Substitutions in a minibinder for a BPL/LPL catalytic domain protein

The target is a BPL/LPL catalytic domain-containing protein from Sphingobacterium.

Target sequence: MGQSLITLERVASTNDYFKDNLSKFKPQDEGSAILAVEQFAGKGQRGNIWTSEPGKNITTSILLYPHFLAINQQFSLSCAISLGIFNWIKTKTDQKVHIKWPNDIYVNDEKIAGILIENNIKGYQIATSIIGIGINVNQINFENSNHITSLRSITGVNEPYVIADLAQELYVFLDMEYKRLQNGDHEKQLIAYNQHLFRKDEWRKYKVHEEEMIGKIIEVHANGLLQIEIENELNEFSLQEIRYIL

Starting binder sequence: MRETLKELADKYGVDVERVEDGFEFWPKSNADLNSLFLFVEFDDDVDDEDNVDWDVAELILESLSPYR

Predicted complex (target, then binder):
């Protein structure tokens, strides 16, 4: 990943750049990456907007051809990408790093990274996956946002990180987990994902169908559903059925 | 009577929109949720009115389980 790197000074969305130019890429181009200095129309999951100060953070997309995955195994890809980012951030801090289900990375109780995966399906195959990743690095001011942090905020270093150097490190960690996935390690990756799950085994508040409930996160299943114990019963939730109360 | 792709997606809490080259799939709710966006190209070998194999459509909708 990242051996073929396109650096853009300004783009609407790094994911959309790949989508708009897919005809120029072939399966041998797998792992091609785009790194943007400024993204002015960035997307999060479900149309949420990802914003960052220009030049301060990692804003990148990676093109994959995960033909080895069945359509119903796409959460295994999300799991592998999440672990790659998690493992990389762990090399930068001794603070507690967690994976917040489904696609966020937290340090302590604050979001540091988000993932947006966009798949193109053709027949029975995931023909392409575009992996959008935003990681807060040098930005320290997050106006009107609670529970957001960056590498510079958590490490307290005075000198800004070099974004391009950190991105190259990140691509190595992502490539390692993607190769493990190609080699059939998805069950071990799910175990690791669950071992680092934000609020695992903790009784906390959640909003379920507009009602506040106390629940304990047990695990995420292979299909990506979140299992929570509520009132001595196990329940499974999709992302739309439950909200964390932070 | 066979249901439409839109009717099937509704059962999974997913919106589907036919576009020029295929279909776009979205989970229906936006509130504080992360969602996977899916694009499905038309399959020219399928003579269904939606140009997508129904078994493939169900696999797609099942794969969105964590996001719906």
């Amino acid at each position: 990943m990242g051996q073929s790197l396109i650096t853009l000074e300004r783009v609407a969305s790094t994911n959309d750049y790949f989508k708009d130019n897919l005809s120029k890429f072939k399966p041998q181009d797998e792992g091609s990456a785009i790194l943007a200095v400024e993204q002015f129309a960035g997307k999060g999951q479900r149309g949420n907007i990802w914003t960052s100060e220009p030049g301060k953070n990692i804003t990148t997309s990676i093109l994959l051809y995960p033909h080895f995955l069945a359509i119903n195994q796409q959460f295994s890809l999300s799991c592998a990408i999440s672990l790659g980012i998690f493992n990389w951030i762990k090399t930068k801090t001794d603070q507690k790093v967690h994976i917040k289900w489904p696609n966020d990375i937290y340090v302590n109780d604050e979001k540091i990274a988000g993932i947006l995966i966009e798949n193109n399906i053709k027949g029975y195959q995931i023909a392409t996956s575009i992996i959008g990743i935003g990681i807060n690095v040098n930005q320290i001011n997050f106006e009107n946002s609670n529970h957001i942090t960056s590498l510079r905020s958590i490490t307290g270093v005075n000198e800004p990180y070099v974004i391009a150097d950190l991105a190259q490190e990140l691509y190595v960690f992502l490539d390692m987990e993607y190769k493990r996935l190609q080699n059939g390690d998805h069950e071990k990756q799910l175990i690791a994902y669950n071992q680092h799950l934000f609020r695992k085994d903790e009784w906390r508040k959640y909003k379920v169908h507009e009602e506040e409930m106390i629940g304990k996160i047990i695990e995420v299943h292979a299909n990506g559903l979140l299992q929570i114990e509520i009132e001595n019963e196990l329940n499974e939730f999709s992302l739309q059925e439950i909200r964390y109360i932070l | 009577m066979r249901e439409t792709l839109k009717e099937l997606a509704d059962k999974y809490g997913v919106d589907v929109e036919r576009v020029e080259d295929g279909f776009e799939f979205w989970p229906k709710s936006n509130a504080d949720l992360n969602s996977l966006f899916l694009f499905v190209e038309f399959d020219d070998d399928v003579d269904d009115e939606d140009n997508v194999d129904w078994d493939v459509a169900e696999l797609i909708l099942e794969s969105l389980s964590p996001y719906r």

All structures and outcomes here are computed, with each mutant judged by a score for its modelled interface rather than by experiment.

The starting binder is the first template, and its mutant Phe37Ser+Asp55Gly is predicted to bind worse. Phe37, in the binder's third strand, only grazes target Ile117, and Asp55, in its second helix, only grazes target Tyr124. The mutant cannot be placed reliably on the target. Since these contacts are slight, the cause may lie in the fold, as glycine tends to destabilize helices.

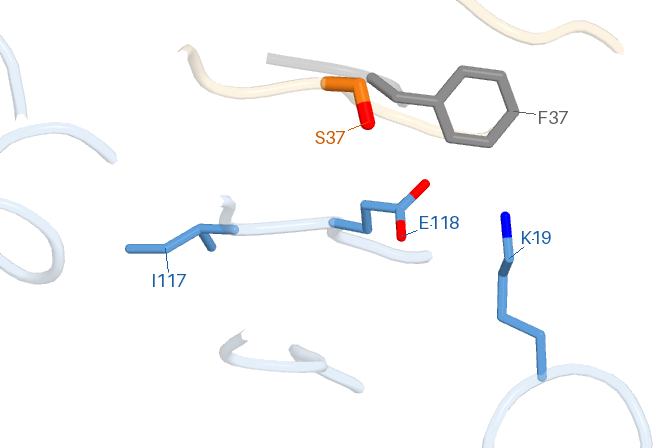
Phe37Ser, with the old side chain gray, the new one orange, and target Lys19, Ile117 and Glu118 blue. Dashes in these pictures mark polar contacts in a single prediction; some don't hold up in repeat predictions, and the text doesn't count them.

Asn34Trp+Pro66Ser leaves computed binding about the same. Like asparagine, tryptophan at strand position 34 makes only glancing contacts. In the helix, Ser66 rests against target Leu225, where proline met target Gly224 and made a backbone hydrogen bond to target Leu239. The binder shifts, gaining a bond to target Arg243 but losing backbone bonds to target Asn119 and Ile121. The template is unchanged.

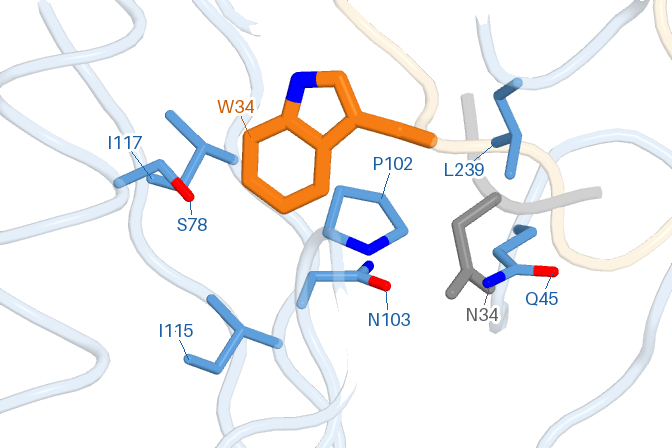
Asn34Trp among target Gln45, Asn103, Ile115 and Ile117.

Leu59Pro+Tyr67Lys is expected to reduce affinity. In the template's second helix, Leu59 lies against target Ile71, Asn72 and Tyr124, and Tyr67 against target Pro102. The mutant gives no dependable complex. Proline may break the helix, and lysine replaces an aromatic ring with a flexible, charged chain, so either could be responsible.

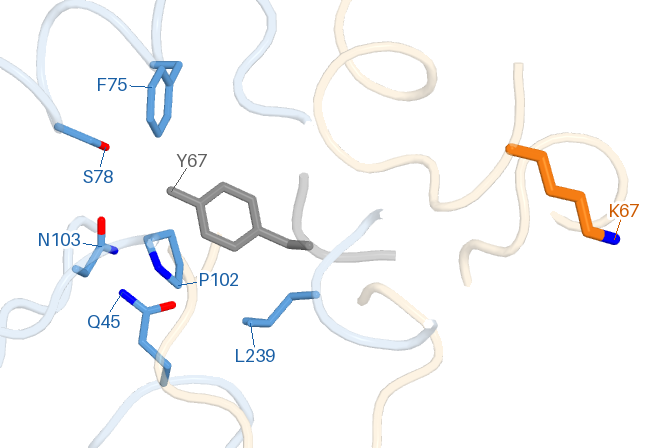
Tyr67Lys, overlaid on the template's pose, near target Phe75, Ser78 and Pro102.

With Asn34Ile+Leu36Phe, computed binding goes up sharply. Both original strand residues scarcely reach the target, whereas Ile34 meets target Gln74 and Phe36 covers target Gln74, Asn119 and Ile121. The binder repositions and its backbone pairing changes: Leu33 now bonds to target Ile117, Phe37 to target Asn119 and Ile121, and Phe39 to target Ile121. The two hydrophobic side chains probably fill the space beside the target strand better, though their contributions cannot be separated. This mutant becomes the template.

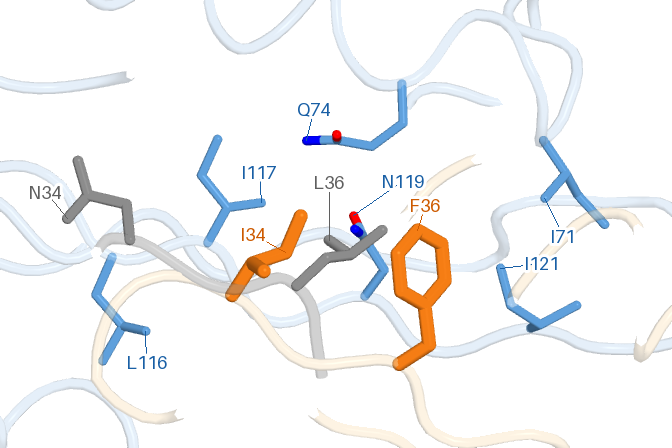
Asn34Ile+Leu36Phe near target Gln74, Asn119 and Ile121, with the old binder overlaid on the new pose.

Leu33Arg+Phe37Asp is far inferior by the score. Both replaced residues make backbone bonds to the target strand, and Phe37 also leans on target Asn120. No reliable binding mode emerges for the mutant. Aspartate is a poor strand former and may upset the pairing, while Arg33 may be hard to accommodate.

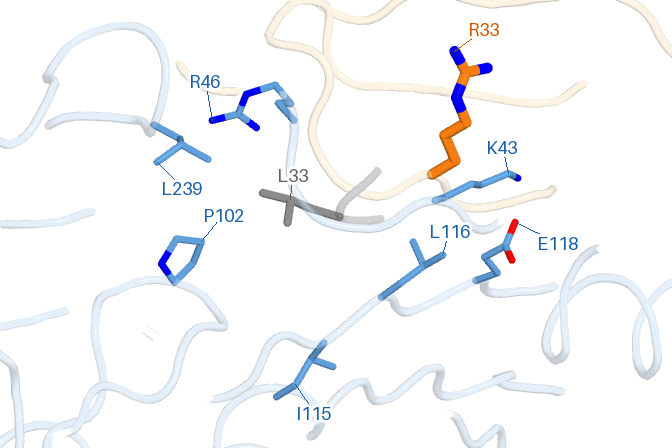
Leu33Arg, overlaid on the template's pose, near target Lys43, Arg46 and Leu116.

Phe39Glu+Val56Leu makes little difference to predicted affinity and is not kept. Glu39 preserves phenylalanine's backbone bond to target Ile121 and its contact with target Lys122. In the helix, Leu56 retains valine's contact with target Tyr124, adds a backbone bond to it and reaches target Gly123, without net benefit.

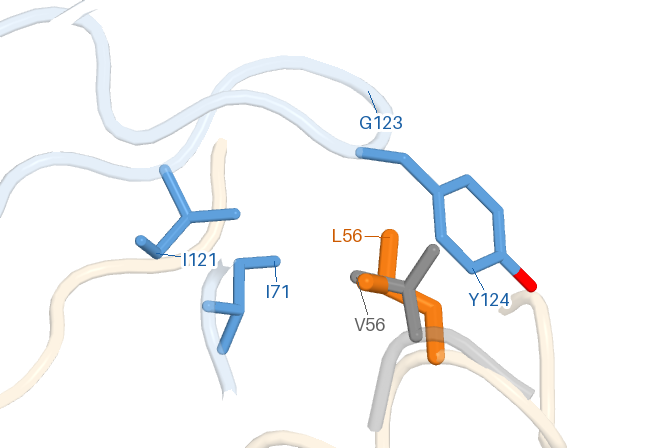
Val56Leu beside target Gly123 and Tyr124.

Ser29Asn+Phe37Thr is predicted to bind better and becomes the template. Loop residue 29 gives up its hydrogen bond to target Gln240, but the backbone of binder Lys28 gains one. Thr37 keeps the backbone bonds to target Asn119 and Ile121 while losing the ring's contact with target Asn120. The contacts do not explain the gain. Threonine's branched side chain favors strands, however, which may distinguish it from the serine and aspartate tried here.

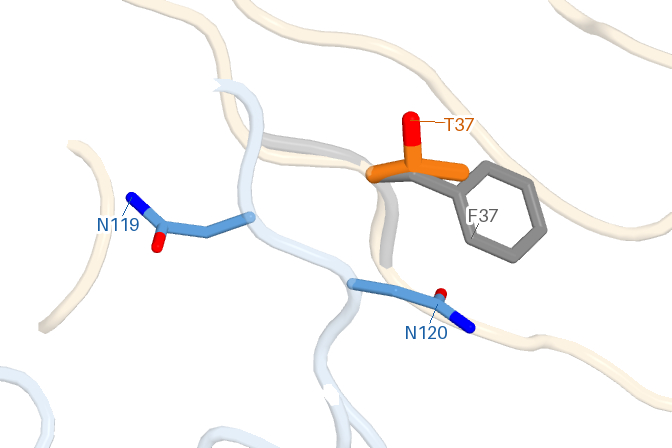
Phe37Thr opposite target Asn119 and Asn120.

Phe39Glu+Ser65Val is expected to enhance affinity, and both substitutions pass into the template. Glu39 keeps the contacts with target Ile121 and Lys122, and now also touches and hydrogen bonds to target Asn120. Val65, like serine, only brushes target Leu225 and Ser238. Glutamate plausibly suits its polar neighbors, but it brought no gain alongside Val56Leu, so Val65 or the intervening substitutions may matter too.

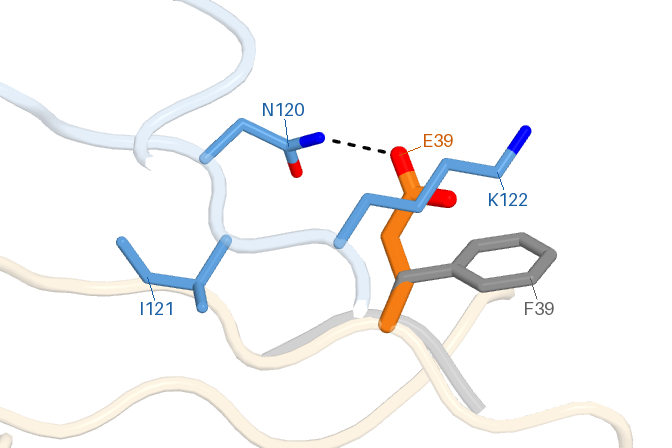
Phe39Glu beside target Asn120, Ile121 and Lys122.

Asp32Val+Ile60Trp sends computed binding steeply down. Valine cannot make the hydrogen bond from loop residue Asp32 to the backbone of target Arg46. In the helix, Ile60 touches only target Ile121, whereas tryptophan also spreads over target Ile71, Tyr124, Gln125 and Ile126. Meanwhile binder Phe36 loses target Gln74, and binder Ser63 loses its bond to target Ile71. The bulky ring may win its contacts by displacing its neighbors.

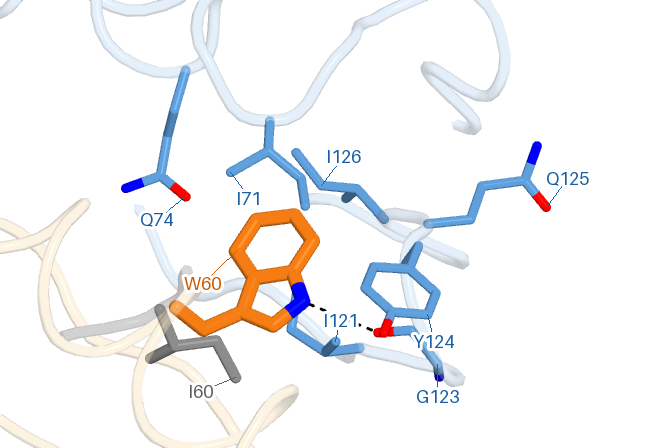
Ile60Trp among target Ile71, Ile121, Tyr124 and Ile126.

Asn30Ile+Pro66Leu scores level with the template, which stays in place. Ile30 settles against target Gln240, which asparagine hardly reached. Leu66 trades target Leu225 for target Phe75 and keeps the backbone bond to target Leu239. The hydrogen bonds from binder Ser35 to target Glu118 and from binder Tyr67 to target Ser78 disappear, so gains and losses may cancel.

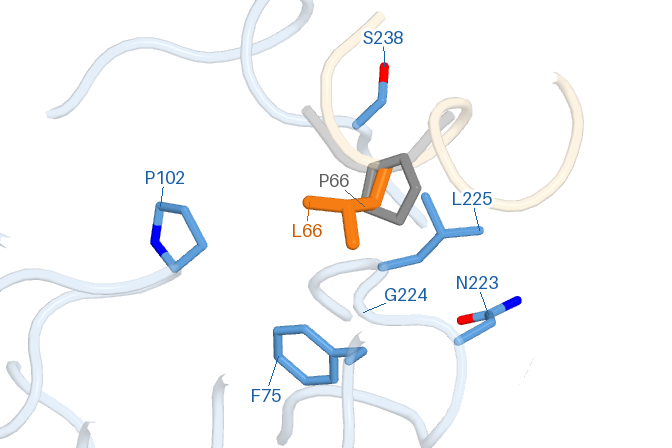
Pro66Leu near target Phe75, Gly224 and Leu225.

For Asn30Glu+Glu39Gln, predicted affinity is essentially unchanged, and neither substitution is retained. Glu30 makes fuller contact than asparagine with target Leu239 and Gln240. Gln39 loses the hydrogen bond to target Asn120 but stays against the target strand with its backbone paired, suggesting that a negative charge is not essential there.

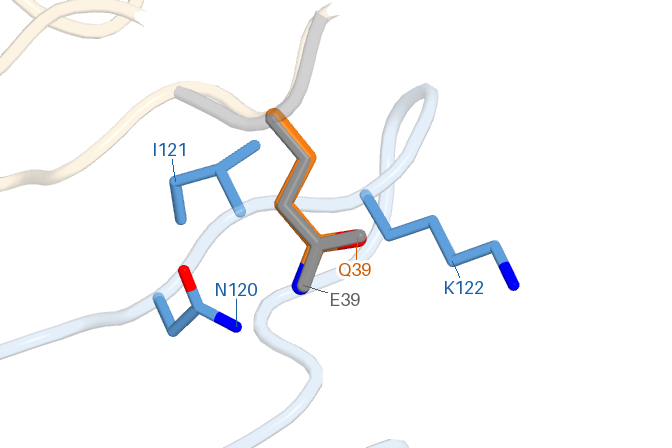
Glu39Gln alongside target Asn120, Ile121 and Lys122.

Leu33Tyr+Ser63His is inferior by the score. Tyr33 keeps the backbone bond to target Ile117 and adds contacts with target Pro102, Asn103 and Leu239. His63 touches target Asn72 but forfeits serine's hydrogen bond to the backbone of target Ile71. Binder Arg68 also loses its backbone bond to target Leu239, so either larger side chain may be nudging the end of the helix out of place.

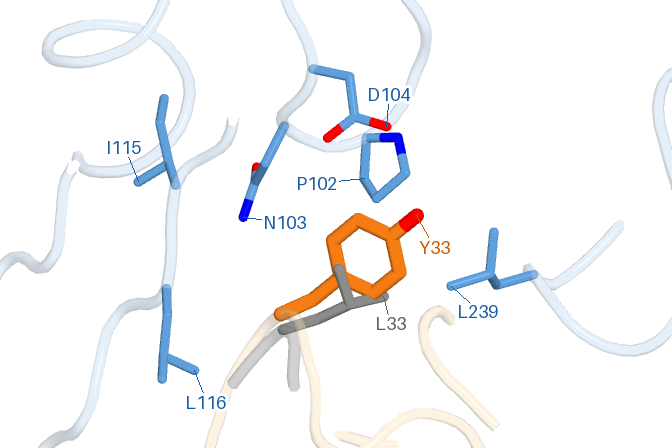
Leu33Tyr near target Pro102, Asn103 and Leu239.

Computed binding holds steady with Asp32Ala+Leu33Met, and the template stands. Ala32 loses aspartate's contact with target Gly44 and its bond to target Arg46. Met33 remains paired with target Ile117 and reaches the nonpolar target residues Pro102 and Leu239. Either this packing compensates, or the aspartate contacts are worth little.

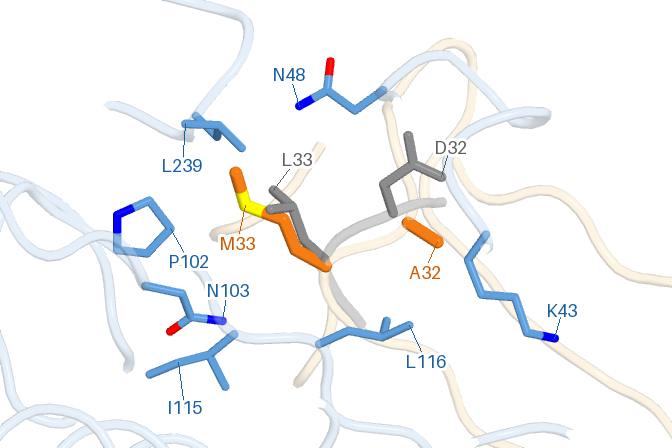
Asp32Ala+Leu33Met with target Lys43, Pro102, Leu116 and Leu239.

Asp32Lys+Arg68Pro is predicted to bind worse. Lys32 loses the same aspartate contacts and brings positive charge toward target Lys43 and Arg46. At the binder's C terminus, Arg68 makes backbone bonds to target Ser238, Leu239 and Gln240, whereas proline, which lacks an amide hydrogen, holds no stable contact. Since alanine was tolerated at 32, charge repulsion or the detached terminus is the likelier cause.

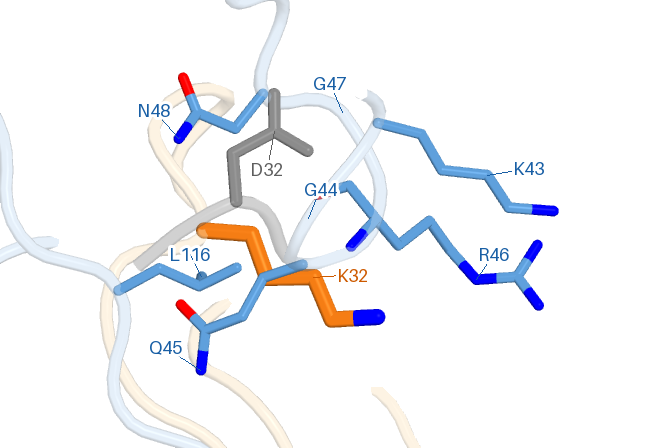
Asp32Lys beside target Lys43, Gly44 and Arg46.

Asn30Leu+Ser35Arg is expected to reduce affinity greatly. Asn30 is peripheral, but Ser35 sits within the paired strand, bonding through its backbone to target Ile117 and Asn119 and through its hydroxyl to target Glu118. The mutant's placement is uncertain. Because position 30 has accepted isoleucine and glutamate, suspicion falls on the long arginine at 35.

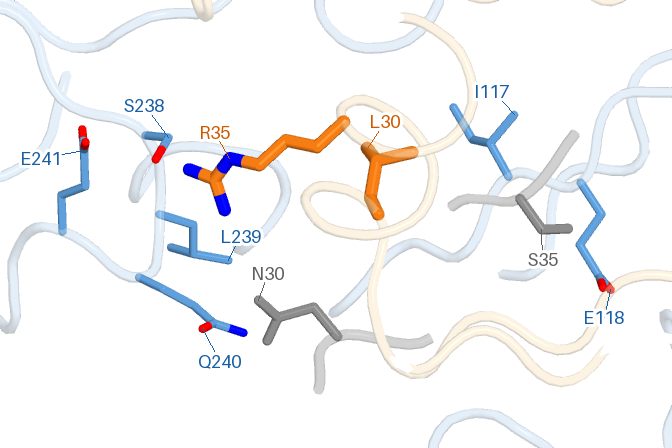
Asn30Leu+Ser35Arg, overlaid on the template's pose, near target Ile117, Glu118, Leu239 and Gln240.

With Leu38His+Pro66Ile, computed binding goes down. Strand residue Leu38 rests on target Ile121, which the more polar histidine hardly meets. Ile66 exchanges target Leu225 for target Phe75 and Trp101, while binder Arg68 loses its bond to target Leu239. Poorer hydrophobic packing or a disturbed terminus could account for the decline.

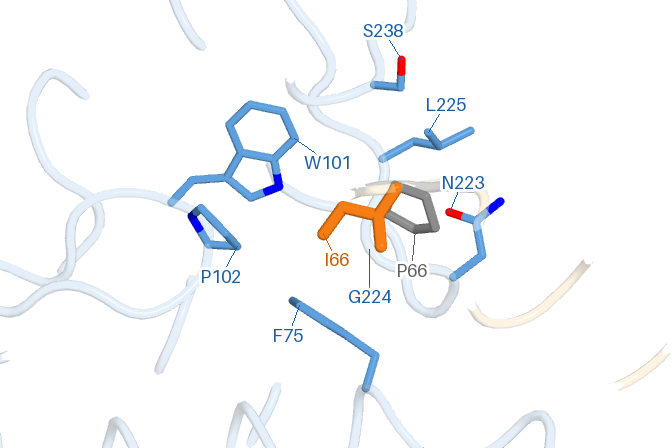
Pro66Ile among target Phe75, Trp101, Gly224 and Leu225.

Pro66Leu+Tyr67Leu is inferior to the template by the score. Leu66 lies against target Asn223 and Leu225 without proline's backbone bond to target Leu239. Leu67 keeps neither tyrosine's contact with target Pro102 nor its bond to target Ser78, and binder Arg68 releases target Ser238 and Leu239. Both Leu66 and loss of the target Ser78 bond were tolerated earlier, so the missing aromatic ring is the more probable cause.

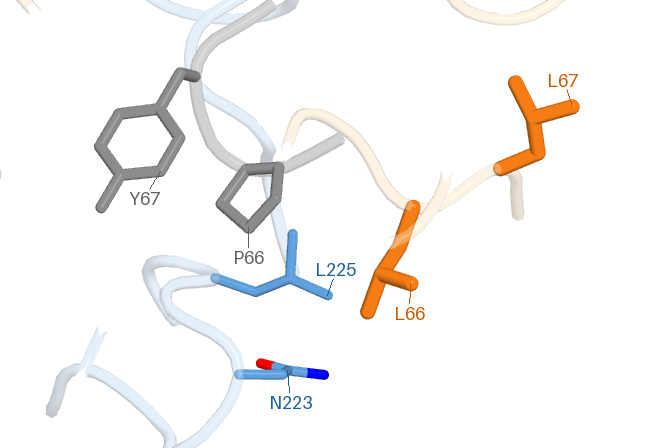
Pro66Leu+Tyr67Leu near target Asn223 and Leu225, with the old binder overlaid on the new pose.

The best design of the series is Ser29Asn+Asn34Ile+Leu36Phe+Phe37Thr+Phe39Glu+Ser65Val. It is predicted to bind far better than the starting binder, and its interface is modelled with confidence.

Its sequence is: MRETLKELADKYGVDVERVEDGFEFWPKNNADLISFTLEVEFDDDVDDEDNVDWDVAELILESLVPYR

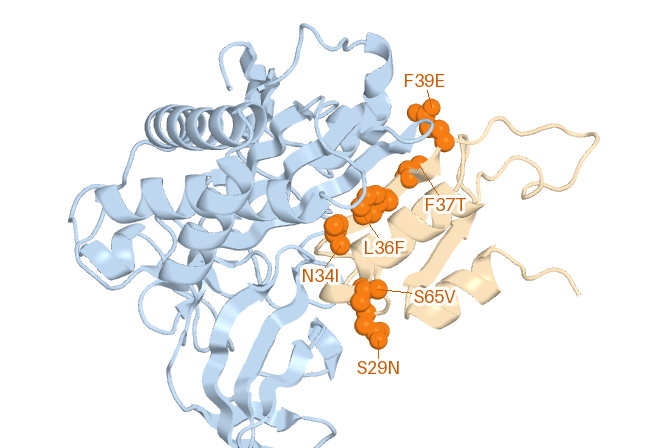
The whole complex, with the target pale blue, the binder pale orange and the substituted side chains as orange spheres.

The predictions favor a binder whose residues 33, 35, 37 and 39 pair through the backbone with target Ile117, Asn119 and Ile121. Between them, hydrophobic Ile34, Phe36 and Leu38 cover target Gln74 and Ile121, and the first two together bring the largest computed gain. The pairing positions appear to suit leucine or methionine at 33, a small serine at 35, a strand-forming threonine at 37, and glutamate or glutamine at 39.

In the helix, the favored arrangement sets aliphatic residues at 56, 59 and 60 against target Ile71, Ile121 and Tyr124, with a small hydrogen bonding residue at 63 and tyrosine at 67 against target Pro102. The backbones of binder residues 66 and 68 stay bonded to target Leu239. Judging from paired substitutions, the predictions disfavor arginine at 33 or 35, lysine at 32, poor strand formers at 37, histidine at 38, glycine or proline in mid-helix, and bulky rings at 60 or 63. Extra contacts are not expected to help when they loosen the strand's packing or detach the C terminus.